# Designing an antibody Fv against a Methylococcales transcriptional regulator

The binder covers a largely helical surface of a Methylococcales transcriptional regulator, possibly one domain of the full protein. Acidic side chains dot this surface, with leucines, valines and tyrosines between them. All structures and outcomes here are computed predictions, not laboratory measurements.

Target: METLIPVSNDILDHYTKLCESVPLYPLHSEQDYDKAVVILNYLLDAGGANENHPLARLVDALGVFIGEYETHHEYLQ

Starting design: VH: QVQLQESGPGLVAPSQSLSITCTVSGFSLTVFDINWVRQPPGKGLEWLGMIRMDGLKAYNSALKSRLSISKDNSKSQVFLKMNSLHTDDTARYYCARSGAYIFQYWGQGTTLTVSS VL: DIVLTQSPASLSASVGETVTITCRASGNIGIRLAWYQQKQGKSPQLLVYSASNLKDGVPSRFSGSGSGTQYSLKINSLQPEDFGSYYCQHGRGFPLTFGGGTKLEIK

In silico complex, binder last:
């Protein structure tokens, strides 16, 4: 049984379009982090706060990048 | 539906220990942080500590020696323990979900009275 | 620890008035400041995040502003449901802290 090769022009187009609104990549500055936090709250308001909503997995993914920035750039006690 | 529900003993004698449980639903503890906040009667909000989605912990500096926060991700439960209780620890205790240190969802809170 | 100083501690106002509550941070927290409303007997509720962004469902008569160390929450045209307590909170790093609160009462 063959596994499909997932990389295509459609994937590139969709990822590029998504990233215009949602920074689904590593964050490197306070400005990037602050913008990502605003987007996180917009997604939560749009329904992503609830695990059954289609946006919930996008919230989860963005939260990973936010959490990585916090670990490397904030004091933890 | 995102929900947080605190449960605790209600009344505890001084010098004993407090154990409060926050049971969550509608989200995973591996994605969001859980905070403990208390409010003495007629007074303001005091942050007690948090446990991050990755299990790292932070505590209020003045209370750190008496506090312990832990969680069980599979049971969707977060636990607050506080030792050596005084009457000043009388308060309503909340758990709250946060992302990026913003408290979007709060439980209804549970009241602790410390009295002999 | 970053200390948040709210003023005033209490405030009396009439329906229809405009009020401003301030929060001063003892160190630079950028825009990492949130405002919460707490009505008597209820849990706190998020009003404003990242200094100036309204949470969905919050009336547009609320507005937050500020950066660095100085922040304000403004409530235009007060309604009966706006009376209660207001808290600022920072998210710059640990420990997280709340301001001392502002109690807004009917005059």
């Amino acid at each position: 049984m063959e596994t499909l090769i997932p990389v295509s022009n459609d994937i590139l187009d969709h990822y590029t379009k998504l990233c215009e609104s949602v920074p689904l990549y590593p964050l490197h500055s306070e400005q990037d982090y602050d913008k990502a936090v605003v987007i996180l709250n917009y997604l939560l308001d749009a329904g992503g706060a609830n695990e059954n909503h289609p946006l919930a997995r996008l919230v989860d993914a963005l939260g990973v990048f936010i959490g990585e920035y916090e670990t490397h750039h904030e004091y933890l006690q | 539906q995102v929900q947080l529900q605190e449960s605790g003993p209600g009344l505890v004698a001084p010098s004993q220990s407090l154990s409060i449980t926050c049971t969550v639903s509608g989200f995973s503890l591996t994605v969001f942080d859980i905070n403990w906040v208390r409010q003495p009667p007629g007074k303001g909000l005091e942050w007690l500590g948090m446990i991050r989605m990755d299990g790292l912990k932070a505590y209020n500096s003045a209370l750190k020696s008496r506090l312990s926060i832990s969680k069980d991700n599979s049971k969707s439960q977060v636990f607050l323990k506080m030792n050596s209780l005084h009457t000043d620890d009388t308060a309503r205790y909340y758990c709250a979900r946060s992302g990026a240190y913003i408290f979007q969802y709060w439980g209804q809170g549970t009241t602790l009275t410390v009295s002999s | 620890d970053i200390v948040l100083t709210q003023s005033p501690a209490s405030l009396s106002a009439s329906v229809g008035e405009t009020v401003t509550i301030t929060c001063r941070a003892s160190g630079n927290i950028g825009i990492r400041l949130a405002w919460y409303q707490q009505k008597q007997g209820k849990s706190p509720q998020l009003l404003v995040y990242s200094a100036s962004n309204l949470k969905d469902g919050v009336p547009s008569r609320f507005s937050g502003s500020g950066s660095g160390t100085q922040y304000s929450l403004k409530i235009n045209s007060l309604q009966p449901e706006d009376f209660g307590s207001y808290y600022c909170q920072h998210g710059r790093g640990f420990p997280l802290t709340f301001g001392g609160g502002t109690k807004l009462e009917i005059k």

Binder residues are marked HC (heavy chain) or LC (light chain), and unmarked residues are the target's. Numbering is sequential along each chain. Each new design is made from, and compared with, the best so far, called the working design.

## The rim and the CDR3 loops

Is predicted binding better after HC Phe27 to Leu and LC Gly93 to Ser?

Result: No, it is about the same, and the starting design stays. Both positions only graze the target before and after, which may explain their tolerance. Nearby, HC Ser28 and HC Thr30 gain hydrogen bonds to Asp60, while HC Arg52 loses its salt bridge to Glu70.

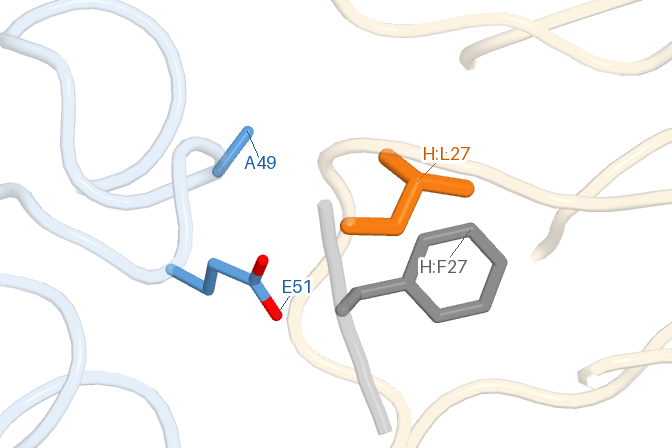
HC Phe27 to Leu near Ala49 and Glu51, with the old side chain gray, the new one orange and target residues blue. Throughout, dashed lines are the polar contacts of just the one model drawn; the text goes by what most predictions agree on, which may be fewer bonds.

Does the design with HC Gly99 to Gln and LC Phe94 to Leu retain less predicted affinity?

Result: No, it holds more and becomes the working design. HC Gly99 hardly reaches Leu40, whereas glutamine has a side chain to rest against it. LC position 94 shifts from Leu76 to Glu74 and Tyr75, and HC Tyr101 gains a hydrogen bond to Glu74. This design alone cannot divide the credit.

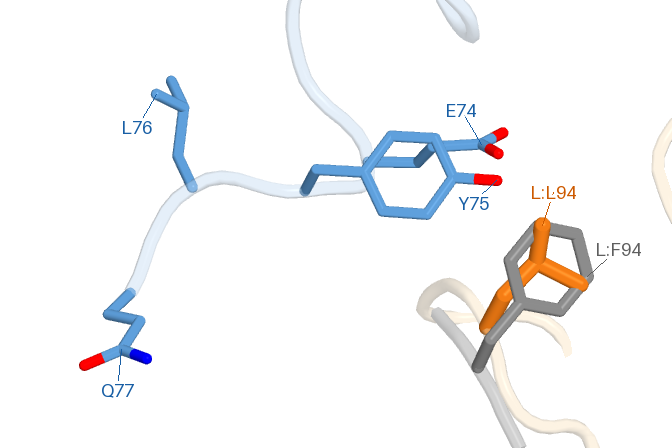
LC Phe94 to Leu beside Glu74, Tyr75 and Leu76.

Is reverting LC Leu94 to Phe a predicted upgrade?

Result: No, more of a sidegrade, so leucine stays. Phenylalanine returns to Leu76, and the bond from HC Tyr101 to Glu74 disappears at no evident cost. This suggests that HC Gln99 supplies most of the preceding gain.

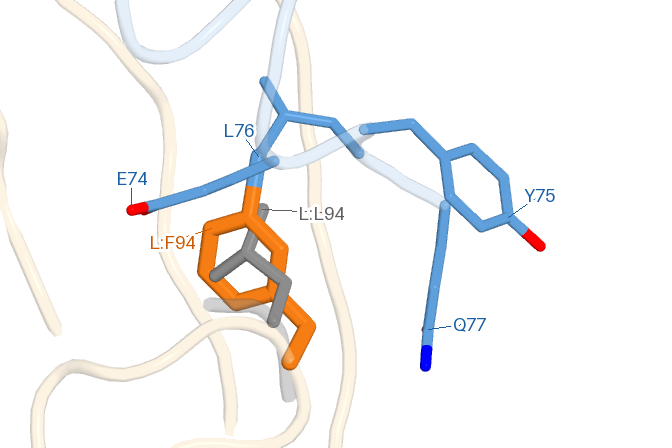
LC Leu94 to Phe beside Glu74, Tyr75 and Leu76.

Are HC Gln99 to His and LC Tyr49 to Leu together an expected improvement?

Result: No, a step backward, and both are dropped. Histidine keeps the Leu40 contact and adds Gly63, while the framework leucine meets Asn41 as tyrosine does. LC Asp56 comes near the like-charged Asp45. The contacts do not clearly explain the loss, and either mutation could be responsible.

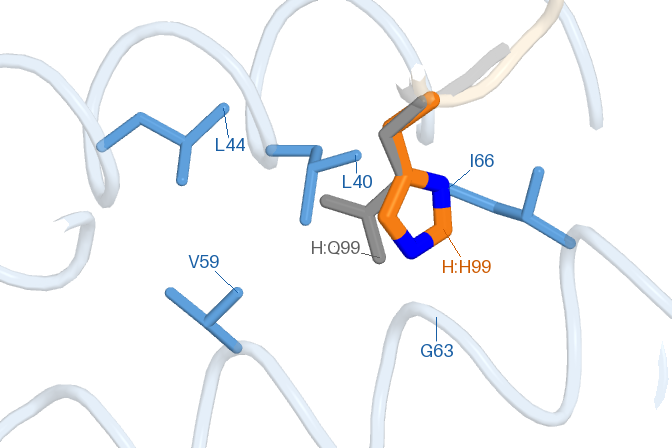
HC Gln99 to His near Leu40 and Gly63.

Is modelled binding better after HC Gly26 to Thr?

Result: No, it is essentially unchanged, and glycine stays. This position hydrogen-bonds to Glu51 backbone to backbone, which threonine does equally. HC Tyr101 again loses its bond to Glu74 without apparent penalty.

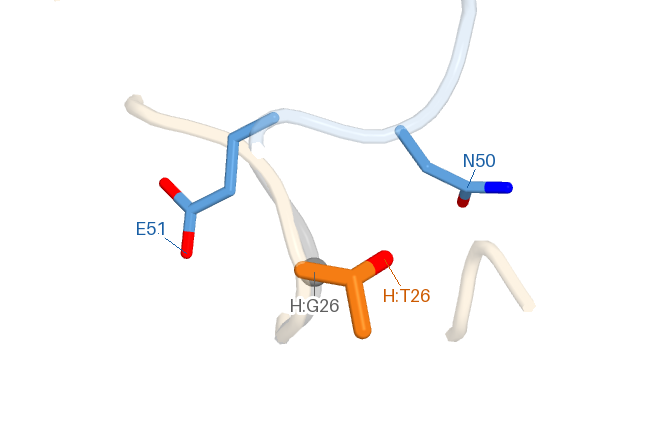
HC Gly26 to Thr beside Asn50 and Glu51.

## Loops over the helices

Does the design with HC Gln99 to Leu and LC Arg32 to Val retain less predicted affinity?

Result: Yes, far less, and it is discarded. In the working design, HC Gln99 touches Leu40, and LC Arg32 in CDR1 lies against Tyr33 and forms a salt bridge with Asp34. The new design cannot be reliably placed on the target. Losing the charge pair is a plausible cause, but the mutations are not separated.

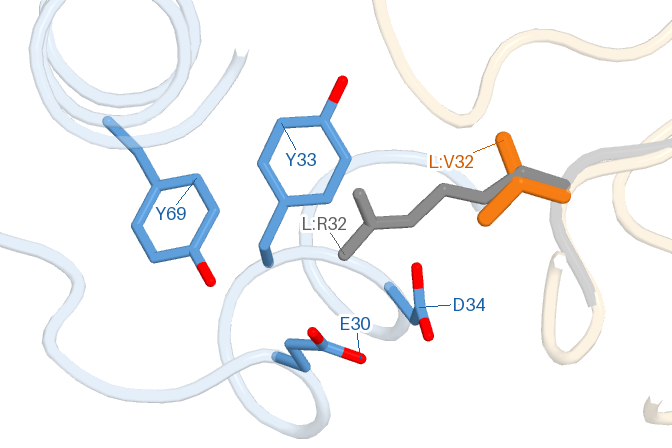
LC Arg32 to Val, overlaid on the earlier pose near Glu30, Tyr33 and Asp34.

Is LC Arg32 to Trp a predicted upgrade?

Result: No, a large downgrade with no dependable binding pose, so arginine stays. Tryptophan could in principle stack on Tyr33, but it has no positive charge for Asp34. Replacing this arginine is enough by itself to upset the modelled complex.

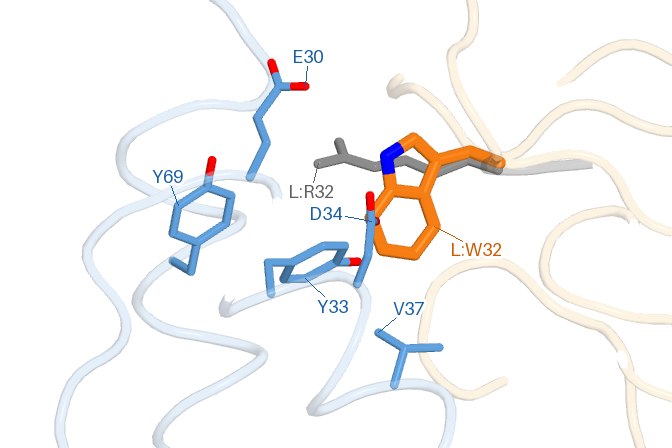
LC Arg32 to Trp, overlaid on the earlier pose near Tyr33, Asp34 and Val37.

Is HC Val31 to Leu an expected improvement?

Result: No, it is on par, and valine stays. Either side chain rests against Asp60, and neither can pair with its charge. Neighboring HC Phe32 loses contact with Leu44 at little apparent cost.

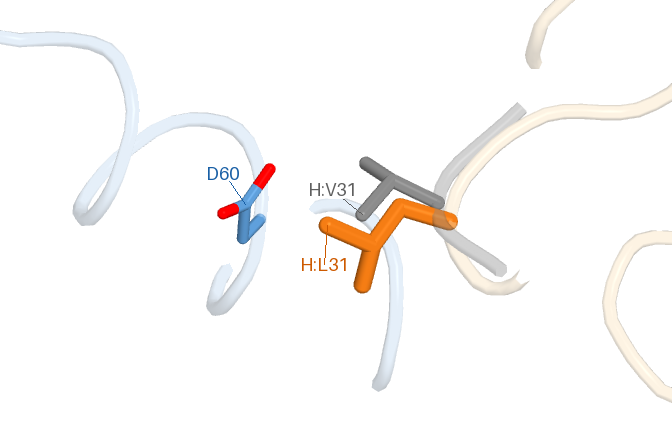
HC Val31 to Leu beside Asp60.

Is predicted binding better after HC Ala100 to Ser and HC Tyr105 to Val?

Result: No, it is worse, and neither is kept. Serine preserves alanine's contact with Val37 and adds a hydrogen bond to Glu70. The short valine, however, loses tyrosine's hold on Ala49, and HC Tyr101 loses its bond to Glu74. Lost packing or a polar group beside Val37 may outweigh the new bond, though neither is tested alone.

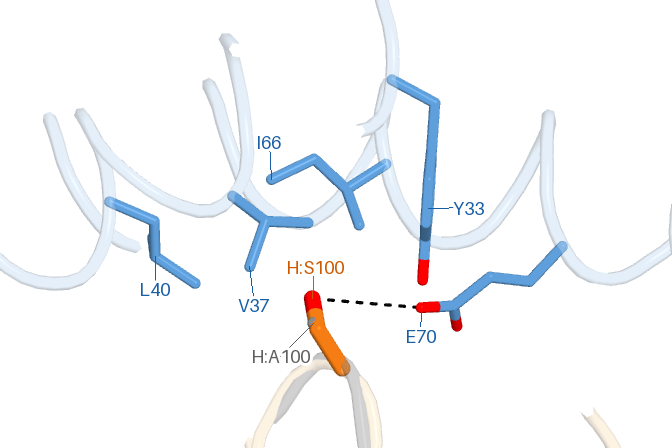
HC Ala100 to Ser near Val37 and Glu70.

## Around the target's acidic side chains

Does the LC Asp56 to Glu design retain less predicted affinity?

Result: No, it retains about the same, and aspartate stays. Both versions of this CDR2 residue touch Asp45 and hydrogen-bond to it through their backbone. Glutamate brings its negative charge close to Asp45, without a noticeable penalty.

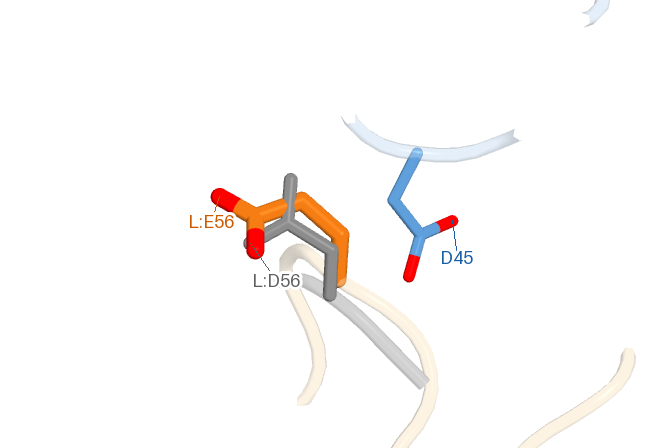
LC Asp56 to Glu beside Asp45.

Are LC Arg32 to Tyr and LC Tyr49 to Phe together a predicted upgrade?

Result: No, a large downgrade, and both are dropped. No trustworthy pose emerges. The ring facing Asn41 loses only a hydroxyl, while the position facing Asp34 loses its charge. Given the tryptophan result, the missing arginine is the likelier cause.

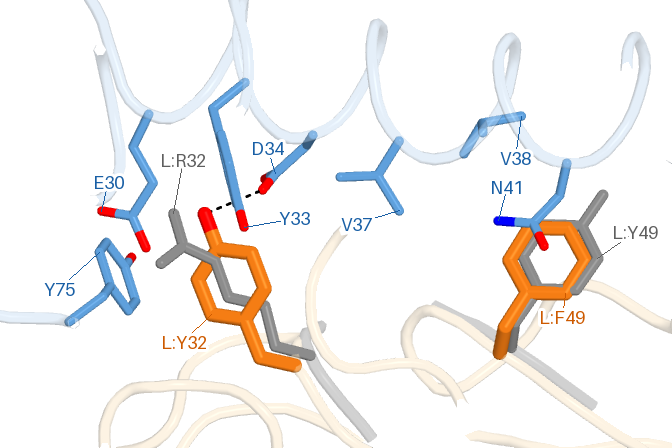
LC Arg32 to Tyr and LC Tyr49 to Phe near Tyr33, Asp34, Val38 and Asn41.

Is LC Ile31 to Val an expected improvement?

Result: No, it is level, and isoleucine stays. Both branched side chains lean on Asp34, so the extra carbon of isoleucine seems to add little.

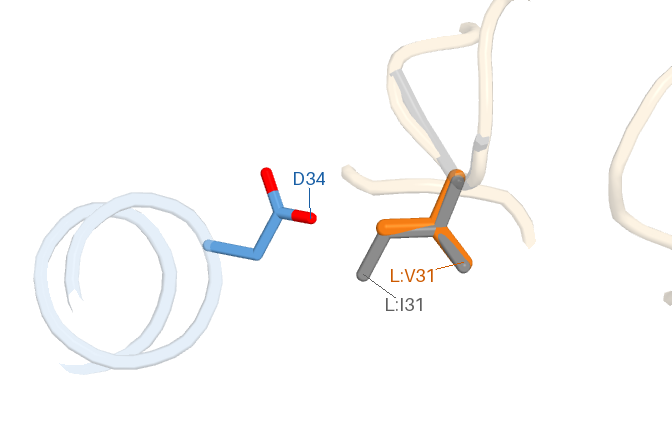
LC Ile31 to Val beside Asp34.

Is modelled binding better after HC Met53 to Arg?

Result: Better, yes, and this becomes the working design. In CDR2, methionine only brushes Gly63 and Val64. Arginine forms a salt bridge with Asp60 and a hydrogen bond to its backbone. These appear to outweigh the loss of HC Arg52's links to Glu70 and the Gly67 backbone.

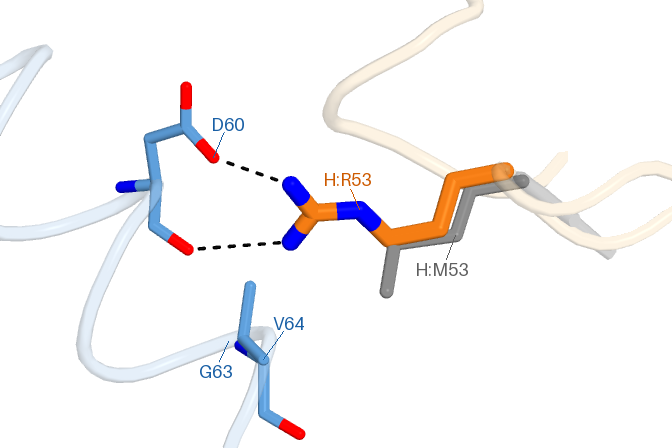
HC Met53 to Arg near Asp60, Gly63 and Val64.

Does the HC Tyr101 to His design retain less predicted affinity?

Result: No, it holds more, and histidine is carried forward. This CDR3 residue keeps its packing and hydrogen bond with Glu74 but gives up contact with Glu70. HC Arg52 regains the Gly67 backbone and settles against Tyr75. The smaller ring may let its neighbors fit better, even with HC Asp33 again near the like-charged Glu70.

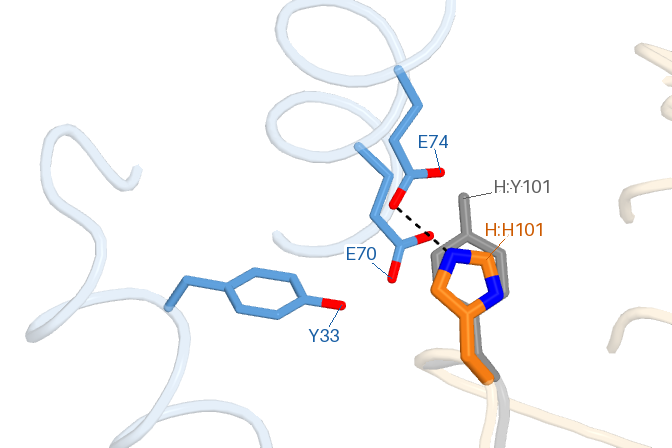
HC Tyr101 to His near Tyr33, Glu70 and Glu74.

Is LC Arg32 to Phe a predicted upgrade?

Result: No, a large downgrade, and arginine stays. The complex has no convincing pose. Like valine, tryptophan and tyrosine, phenylalanine cannot form the salt bridge to Asp34, which points to charge rather than bulk as the need.

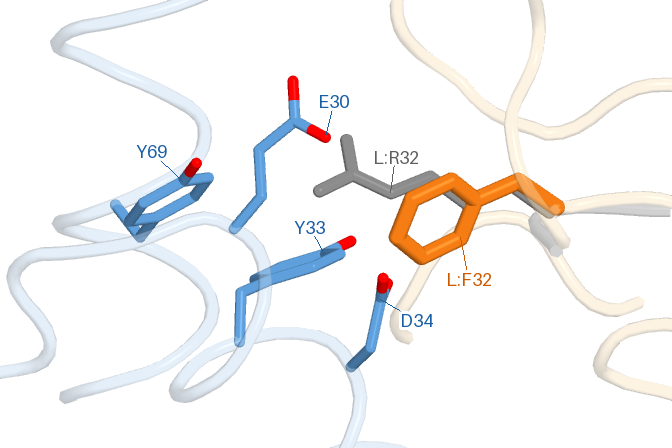
LC Arg32 to Phe, overlaid on the earlier pose near Glu30, Tyr33 and Asp34.

## The whole interface

The best design carries HC Arg53, HC Gln99, HC His101 and LC Leu94. It is predicted to bind far better than the starting design, with a confidently modelled interface.

Final design: VH: QVQLQESGPGLVAPSQSLSITCTVSGFSLTVFDINWVRQPPGKGLEWLGMIRRDGLKAYNSALKSRLSISKDNSKSQVFLKMNSLHTDDTARYYCARSQAHIFQYWGQGTTLTVSS VL: DIVLTQSPASLSASVGETVTITCRASGNIGIRLAWYQQKQGKSPQLLVYSASNLKDGVPSRFSGSGSGTQYSLKINSLQPEDFGSYYCQHGRGLPLTFGGGTKLEIK

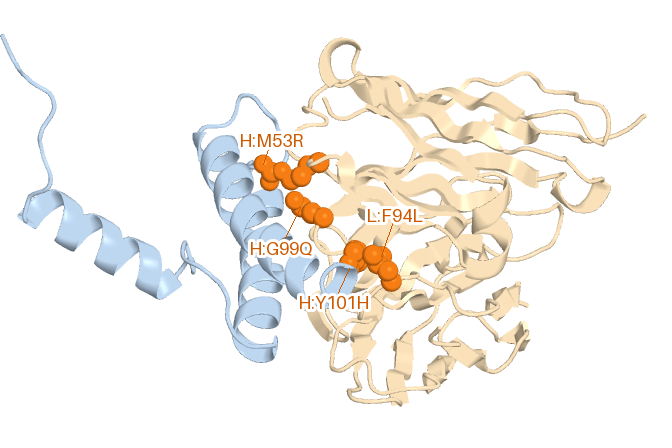
The final complex, with the target pale blue, the binder pale orange and side chains that differ from the start as orange spheres.

The predictions favor positive charges that reach the target's acids: above all LC Arg32 at Asp34, and also HC Arg53 at Asp60. They favor a compact hydrogen-bonding ring at HC position 101 for Glu74, and probably glutamine at HC position 99 against Leu40. HC Phe32 on Leu44 and Val59, HC Arg52 along Gly67 to Tyr75, and LC Lys55 paired with Asp45 also contribute contacts, though none is mutated here.

The modest swaps tried at HC positions 26 and 31 and LC positions 31, 56 and 94 make little predicted difference. The main thing to avoid is an uncharged replacement for LC Arg32. The predictions also disfavor HC His99 combined with LC Leu49, and HC Ser100 combined with HC Val105, even though these pairs add new contacts.